# Side-chain replacements in a minibinder against a phage terminase small subunit-like protein

The target was a Bacteroidota protein containing a PBSX phage terminase small subunit-like N-terminal domain. Its site lay on helices toward the C-terminal end of the sequence, where aliphatic and aromatic side chains were interspersed with charged ones.

Target sequence: MAKDRERQVAKKYFVEFYKSQKEIAEDLNVSEKTVGKWVAEGNWKAERDARINSTQNQAANLKSLISELTEKALELHEKIKIIEAKGLQASSEEKDLLIQHKKEATRISQEVAMYNKTLTQFQTNKLPLGLYIEVMEDVFKELQNYDKDLFLKTLDFQRNHLQTIAQKLG

Starting minibinder, 66 residues: SSPSSPDFEAFRRAVVRAKDRYGELAEEYGMPIDMEALRAFDPDAFLEAWRAGDFERAERMLLAIF

Here is the predicted structure of the unmutated complex.
């Protein structure tokens, strides 16, 4: 039997996705004793524990950054709304500022989306949650391409929804 | 952008891909997905809620699957 591939997948499942040894054995059609042997030989419990501790510290810092960026994006949205309501009556300076606000809001929205993905992976990254997020990123990316203003309005939704889903799938 | 634009069609295709992908993930990884709710999920109804800014309705449609 070619077990090197199974061992590599088992390590990823144990260390990164926190699957139990029983779940790994069932998923890979390998005995629990074999998985337990791999865990012990590779010292995978220590590696998993170190990852959790480092991830929790970075998650706290990342959460604070996301909150700050989200507030900025909402402020920019309100400023954009005010200038756009003026239409052709907006001054030359206001038109330049509108372009600047839209560029900055787009940049911040992309950063927040990326950081939300990273944050969820840091907290209690389970295989189903990670896969859910990857699928939804495609949807949010194409929303941004279709309608940037609507995308900006979804930033609170994206954050809140991902938190709700993390509780259901984690 | 308009609902008939190439950008909208790309957005619509992304929603359809997501629906199909969640069905695959339920089979492959045993995600806790209600397969009847997934089959009943209508990408066009979801897009209408999304375009109207009715994010509460759009979220209810997603959460019904999980």
């Amino acid at each position: 039997m070619a077990k090197d591939r199974e061992r590599q997948v088992a390590k990823k499942y144990f260390v990164e996705f926190y699957k139990s040894q029983k779940e790994i054995a069932e998923d890979l059609n390998v005995s629990e004793k074999t998985v337990g042997k791999w865990v012990a030989e590779g010292n995978w419990k220590a590696e998993r524990d170190a990852r959790i501790n480092s991830t929790q510290n970075q998650a706290a810092n990342l959460k604070s950054l996301i909150s700050e960026l989200t507030e900025k994006a909402l402020e920019l949205h309100e400023k954009i709304k005010i200038i756009e309501a003026k239409g052709l009556q907006a001054s030359s300076e206001e038109k330049d500022l509108l372009i600047q606000h839209k560029k900055e809001a787009t940049r911040i929205s992309q950063e927040v989306a990326m950081y939300n993905k990273t944050l969820t992976q840091f907290q209690t990254n389970k295989l189903p949650l990670g896969l859910y997020i990857e699928v939804m990123e495609d949807v949010f990316k194409e929303l941004q391409n279709y309608d940037k203003d609507l995308f900006l309005k979804t930033l609170d939704f994206q954050r809140n929804h991902l938190q709700t889903i993390a509780q259901k799938l984690g | 952008s308009s609902p008939s634009s190439p950008d909208f069609e790309a957005f619509r295709r992304a929603v359809v891909r997501a629906k199909d992908r969640y069905g695959e993930l339920a089979e492959e990884y045993g995600m806790p997905i209600d397969m009847e709710a997934l089959r009943a999920f209508d990408p066009d109804a979801f897009l209408e809620a999304w375009r109207a800014g009715d994010f509460e309705r759009a979220e209810r449609m997603l959460l019904a699957i999980f």

All structures were computed, and every statement about binding is a prediction from a modelled interface rather than a measurement. Each mutant was made from, and compared with, the current lead, meaning the best design up to that point.

## 1. R21I

The R21I replacement was predicted to leave the binder less able to bind the target. Arg21, in the binder's first helix, had rested against target Val135, and the mutant could not be placed reliably. Although isoleucine is a natural partner for valine, it may have lacked arginine's reach or charge. The starting design remained the current lead.

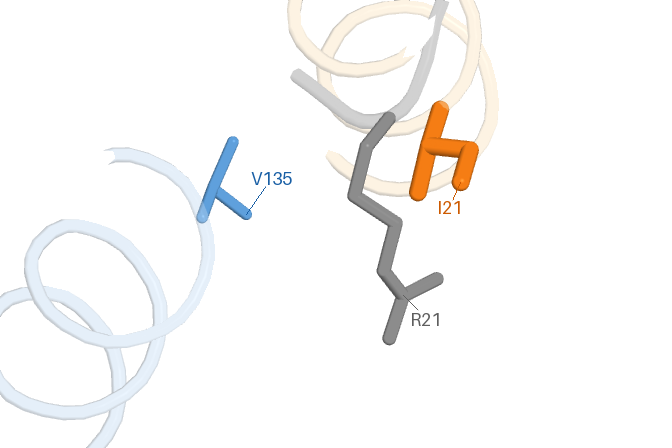
R21I overlaid on the earlier pose beside target Val135, with the old side chain gray, the new one orange and target residues blue. In every panel, a dashed line is a polar contact in that particular model; some don't hold up in repeat predictions, and the text doesn't count them.

## 2. Y29I

The Y29I mutant bound the target about as well in the model and was not kept. Tyr29, in the binder's first helix, had touched target Leu127 and Leu131, whereas isoleucine reached only Leu127. A smaller hydrophobic group apparently sufficed beside these leucines.

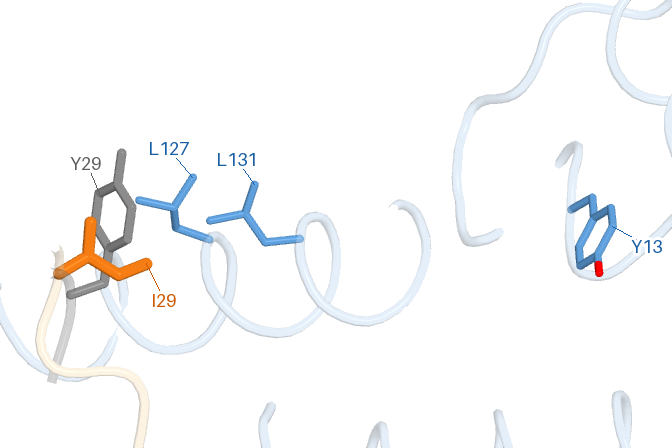
Y29I with target Tyr13, Leu127 and Leu131.

## 3. Y29W

The predicted affinity of Y29W was about that of the current lead, so tyrosine stayed. Tryptophan lost target Leu127 and only grazed Leu131. Together with the isoleucine result, this suggested that close packing at binder position 29 contributed little.

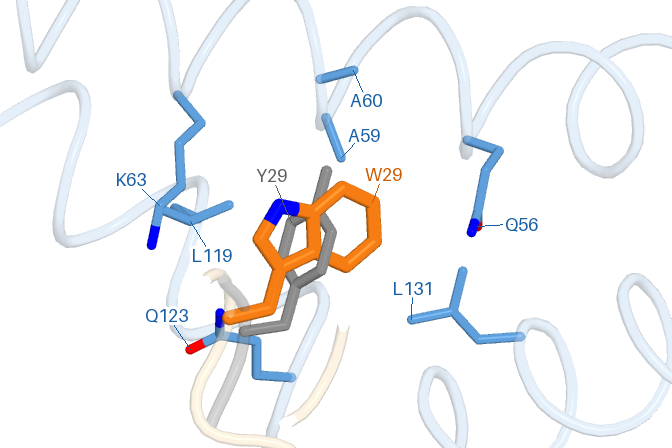
Y29W, with the earlier binder overlaid on the new pose, among target residues including Lys63, Leu119, Gln123 and Leu131.

## 4. F8L/V15L/L63H

With F8L/V15L/L63H, the binder was expected to bind less tightly, and the mutant was dropped. Binder Phe8 had lain against target Tyr146, Val15 had brushed Val139, and Leu63 in the fourth helix had met His161, Thr164 and Ile165. No dependable pose emerged afterwards. Losing an aromatic pairing or placing a polar ring beside Ile165 could have been costly, but the effects were not separable.

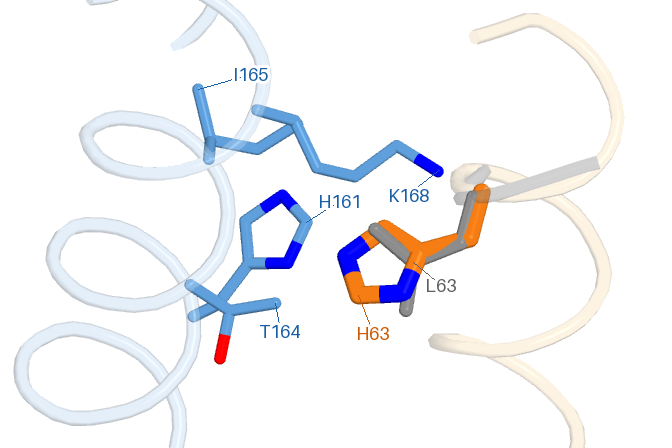
L63H overlaid on the earlier pose, with target His161, Thr164, Ile165 and Lys168.

## 5. A14G

A14G seemed to diminish computed affinity and was rejected. Ala14, in the binder's first helix, had nestled against target Val139 and Glu142; without its methyl group, the binder's position became uncertain. Glycine both removes packing surface and makes a helix more flexible, and either effect may have mattered.

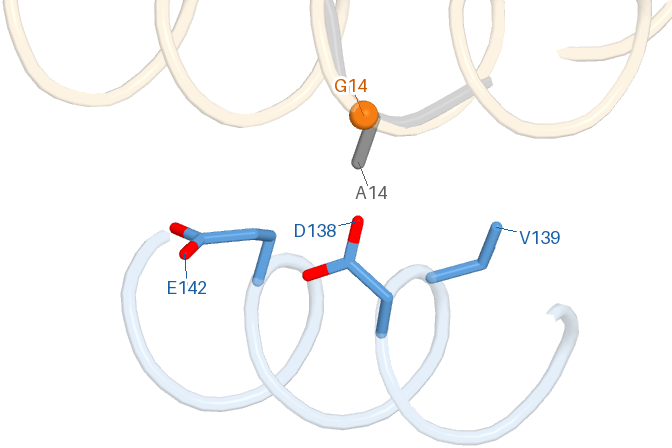
A14G overlaid on the earlier pose, with target Asp138, Val139 and Glu142.

## 6. S1L/R21F/M31S

With S1L/R21F/M31S, the modelled association deteriorated sharply, leaving the current lead unchanged. Binder Ser1 had contacted target Tyr146, Arg21 had contacted Val135, and the loop residue Met31 had spanned Pro128 and Tyr132. The mutant had no trustworthy placement. Serine probably could not replace methionine's long nonpolar chain, although the loss of Arg21 or Ser1 may also have contributed.

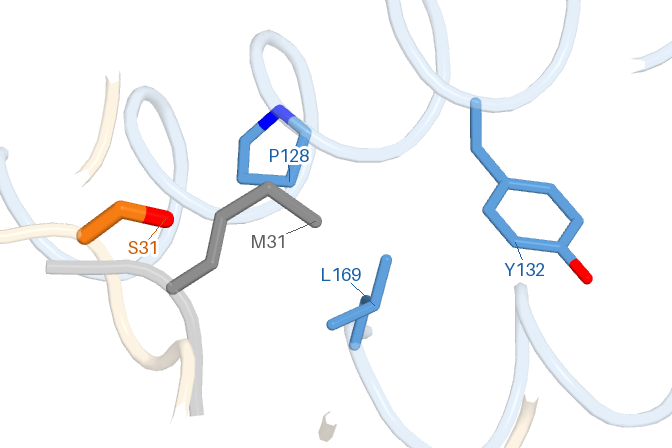
M31S with target Pro128, Tyr132 and Leu169.

## 7. F8L/A14Q/R17K

F8L/A14Q/R17K was predicted to make the binder less able to engage the target and was set aside. Along the binder's first helix, Phe8 had met target Tyr146, Ala14 had met Val139 and Glu142, and Arg17 had formed a salt bridge with Asp138. The new contacts could not be established. Lysine preserved the positive charge, so crowding by glutamine or loss of the phenyl ring seemed likelier causes, though neither was tested alone.

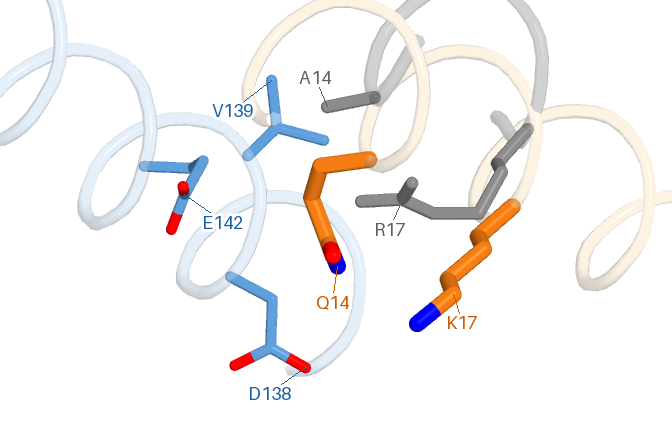
A14Q and R17K with target Asp138, Val139 and Glu142.

## 8. F8V/A18F/R51G

The F8V/A18F/R51G mutant bound far worse in the prediction and was discarded. Binder Phe8 had leaned on target Tyr146, while Ala18 had only skimmed Val135 and Val139, as had Arg51 with Tyr146 and Leu150. No convincing complex was obtained. Valine may have been too short at position 8, phenylalanine too bulky at 18, or glycine too flexible for the third helix.

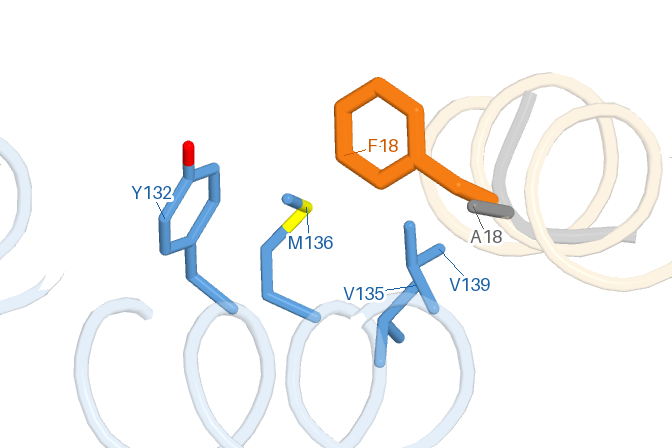
A18F overlaid on the earlier pose, with target Tyr132, Val135, Met136 and Val139.

## 9. Y22L

The computed affinity of Y22L was higher, and this mutant became the current lead. Tyr22, in the binder's first helix, had touched target Tyr132, Val135 and Met136 and hydrogen-bonded to the Tyr132 backbone. Leucine kept only the packing with Tyr132 and Val135.

Elsewhere, binder Trp50 gained contact with target Val139, Leu62 reached Phe157, and Arg51 formed a hydrogen bond to Tyr146. The smaller nonpolar side chain may have let the helices settle together, outweighing the lost hydrogen bond.

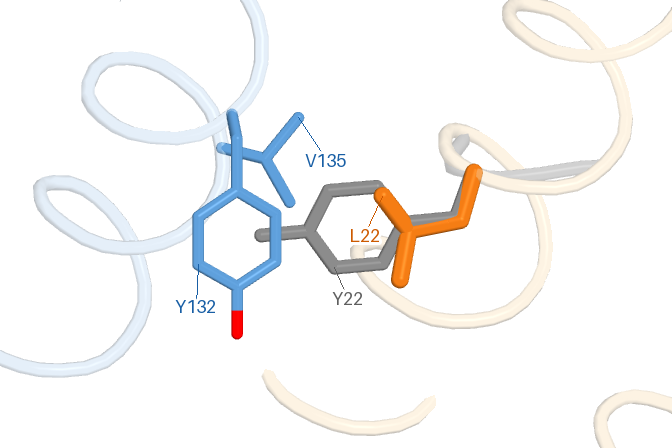
Y22L, with the earlier binder overlaid on the new pose, beside target Tyr132 and Val135.

## 10. F11L/R17E/G23A

With F11L/R17E/G23A, the binder was expected to bind more tightly, and all three first-helix replacements joined Y22L in the current lead. Binder Leu11 retained phenylalanine's contacts with target Glu142, Leu143 and Tyr146. Glu17 gave up the salt bridge to target Asp138, and position 23 made no lasting contact before or after.

Binder Ala14 and Phe46 picked up target Val139 and Phe157, respectively, while Leu22 lost Val135 and Phe55 lost Phe157. These exchanges did not clearly explain the gain. Alanine may have steadied the helix, or leucine fitted more easily, but no single replacement could be credited.

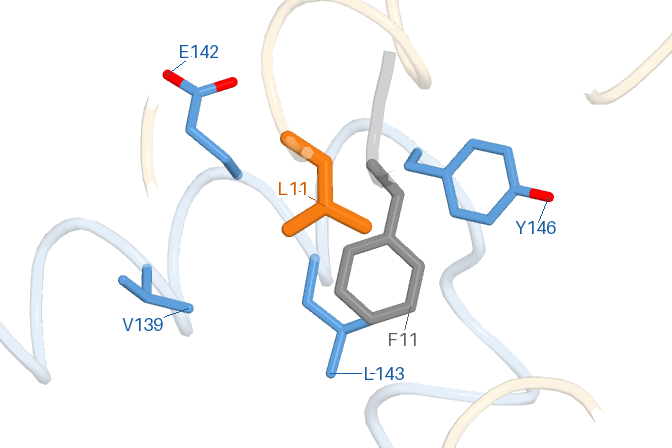
F11L with target Val139, Glu142, Leu143 and Tyr146.

## 11. F8I/R21F/F55H

F8I/R21F/F55H seemed to diminish predicted affinity greatly and was not retained. The binder adopted a different pose, in which Ile8 lacked the contact of Phe8 with target Tyr146. Binder Arg21 had touched target Val135 and formed a salt bridge with Asp138; Phe21 instead lay among Phe140, Leu143, Thr154 and Phe157. Binder position 55, in the fourth helix, moved from target Leu150, Lys153 and Thr154 to Pro128. Redistributing aromatic groups may have undermined the original arrangement.

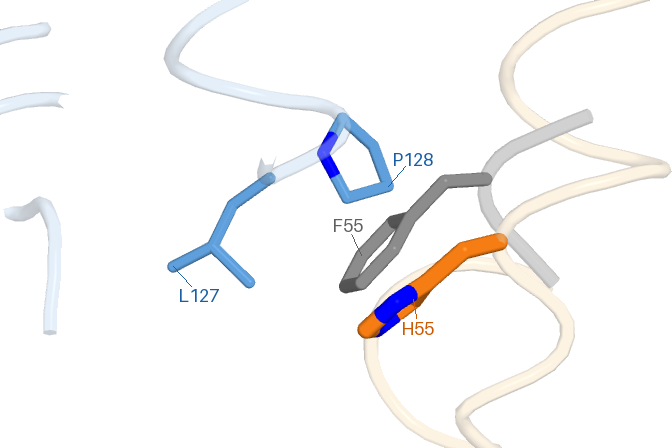
F55H, with the earlier binder overlaid on the new pose, beside target Leu127 and Pro128.

## 12. D7T/E28F/A58R

With D7T/E28F/A58R, the computed association deteriorated markedly, and the current lead stood. Binder Asp7 had adjoined target Tyr146, Ala58 had adjoined Phe157, and Glu28 had no consistent partner. The mutant's pose was unresolved. A long, charged arginine plausibly fitted poorly where a methyl group had met an aromatic ring, though it was not tested separately.

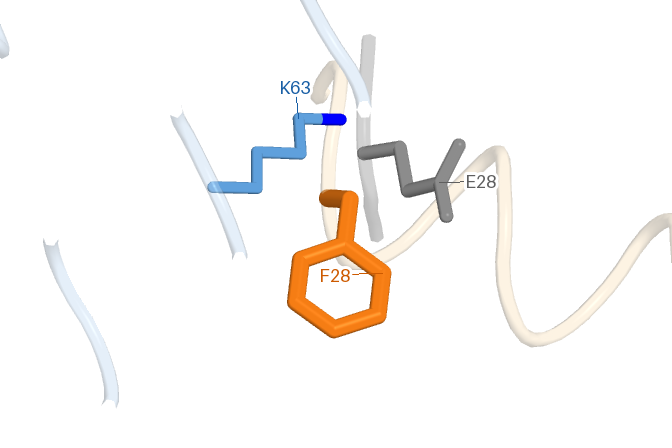
E28F overlaid on the earlier pose, with target Lys63.

## 13. D7L

D7L was predicted to leave the binder about as able to bind the target and was not adopted. Both side chains at this first-helix position lay against target Tyr146, suggesting that the contact did not require a charge. Binder Glu59 lost its hydrogen bond to target His161 without evident net cost.

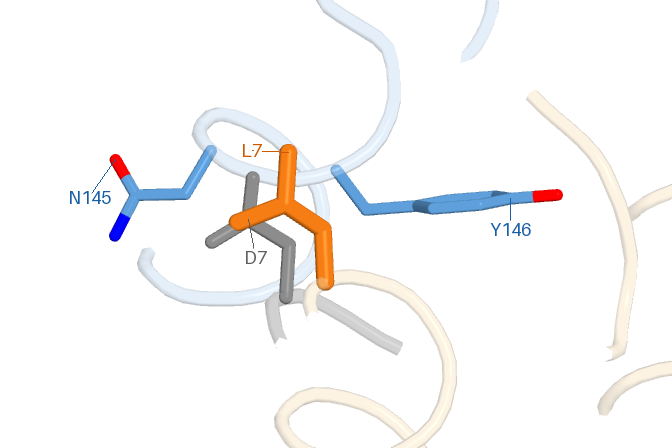
D7L with target Asn145 and Tyr146.

## 14. W50L

The W50L mutant bound the target better in the model and became the current lead. Trp50, in the binder's third helix, had contacted target Val139, Phe140, Leu143, Thr154 and Phe157, whereas leucine touched only Phe157.

Binder Val15 now reached target Val139, Phe55 regained Phe157, and Phe66 met Lys168. Conversely, binder Ala14 lost target Val139, Phe55 lost Leu150, and Leu62 lost Phe157. The bulky indole may have propped the surfaces apart, while leucine preserved hydrophobic character and let its neighbours adjust.

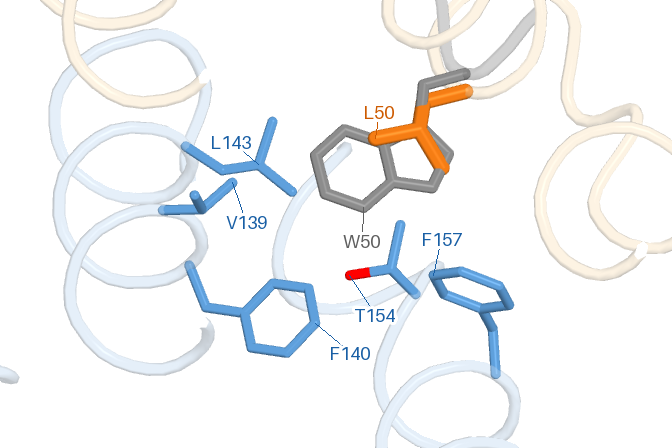
W50L with target Val139, Phe140, Leu143, Thr154 and Phe157.

## 15. S2A/M31Y/F55D

The modelled affinity of S2A/M31Y/F55D was lower than that of the current lead, which was kept. Binder position 2 lost a marginal contact with target Tyr146, while Tyr31 added Leu129 and Leu169 to methionine's contact with Pro128. Binder Asp55 retained target Phe157 but lost Lys153 and Thr154. Binder Leu62 and Phe66 also gained target Phe157 and Leu169, respectively. The cost of shielding a carboxylate from water beside an aromatic ring may have outweighed these additions, although F55D was not isolated.

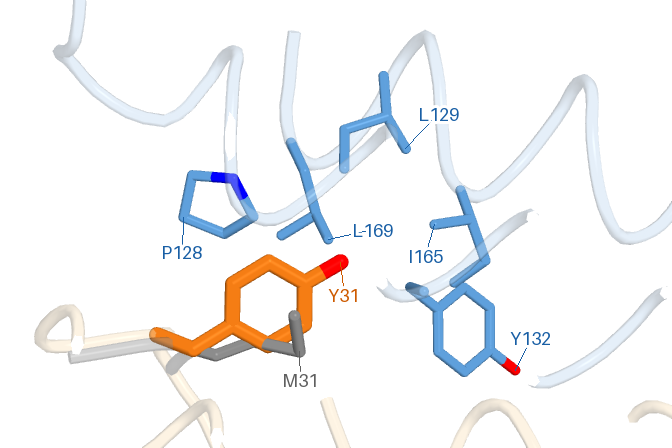
M31Y with target Pro128, Leu129, Tyr132, Ile165 and Leu169.

## 16. A14Y/V15M/P32L

With A14Y/V15M/P32L, the binder was expected to bind far less tightly, and the mutant was rejected. Binder Tyr14 touched target Asp138 and Val139 as well as alanine's partner Glu142, and Met15 stayed on Val139. Binder position 32 shifted from target Leu169 to Asn125, Ser1 lost its backbone hydrogen bond to Tyr146, and Leu62 gained Phe157. Crowding along the first helix or a loop loosened by losing proline could have been responsible.

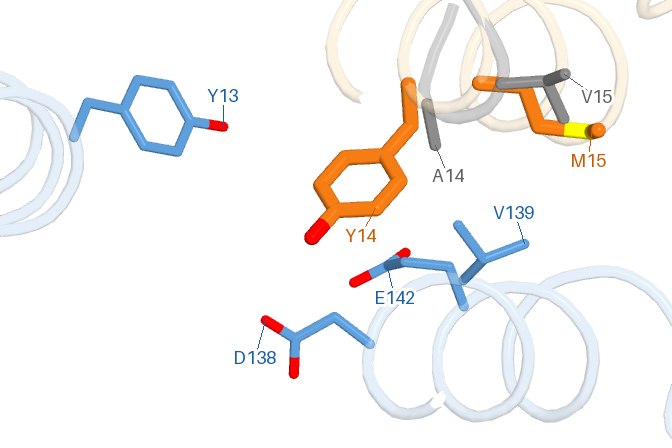
A14Y and V15M, with the earlier binder overlaid on the new pose, near target Tyr13, Asp138, Val139 and Glu142.

## The resulting design and the target's preferences

The best design was mutant 14, carrying F11L/R17E/Y22L/G23A/W50L. It was predicted to bind far better than the starting design, with a confidently modelled interface.

Final sequence: SSPSSPDFEALRRAVVEAKDRLAELAEEYGMPIDMEALRAFDPDAFLEALRAGDFERAERMLLAIF

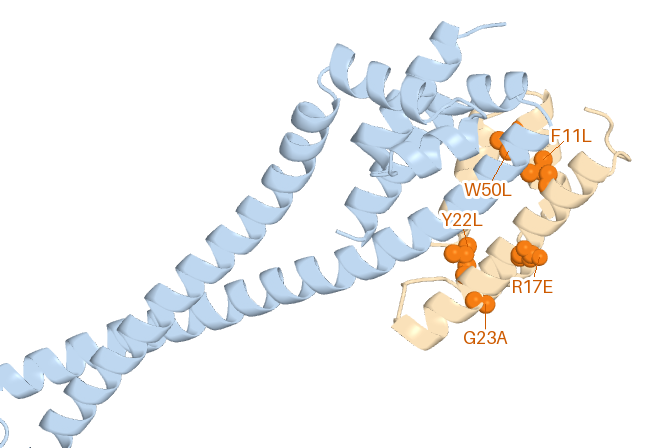
The whole final complex, with the target pale blue, the binder pale orange and side chains differing from the start as orange spheres.

The predictions favored moderately sized hydrophobic side chains facing the target's helices. Leucine was preferred to the original aromatic residue at binder position 22, against target Tyr132 and Val135, and at position 50, against Phe157. It was also accommodated at position 11, against target Glu142, Leu143 and Tyr146.

Two target aromatics gathered much of the interface. Tyr146 met binder Asp7, Phe8 and Leu11, with hydrogen bonds from Ser1 and Arg51, while Phe157 was surrounded by binder Phe46, Leu50, Phe55, Ala58 and Glu59. Beyond them, binder Leu62, Leu63 and Phe66 followed the target helix from His161 to Lys168.

On the binder, the predictions favored keeping alanine at 14 and arginine at 21, tolerated the replacements tried singly at 7 and 29, and did not require the Arg17 salt bridge. More tentatively, since the evidence came from combined replacements, they argued against removing Phe8, Phe55 or Pro32, enlarging Ala18, or introducing charge at 55 or 58 beside target Phe157.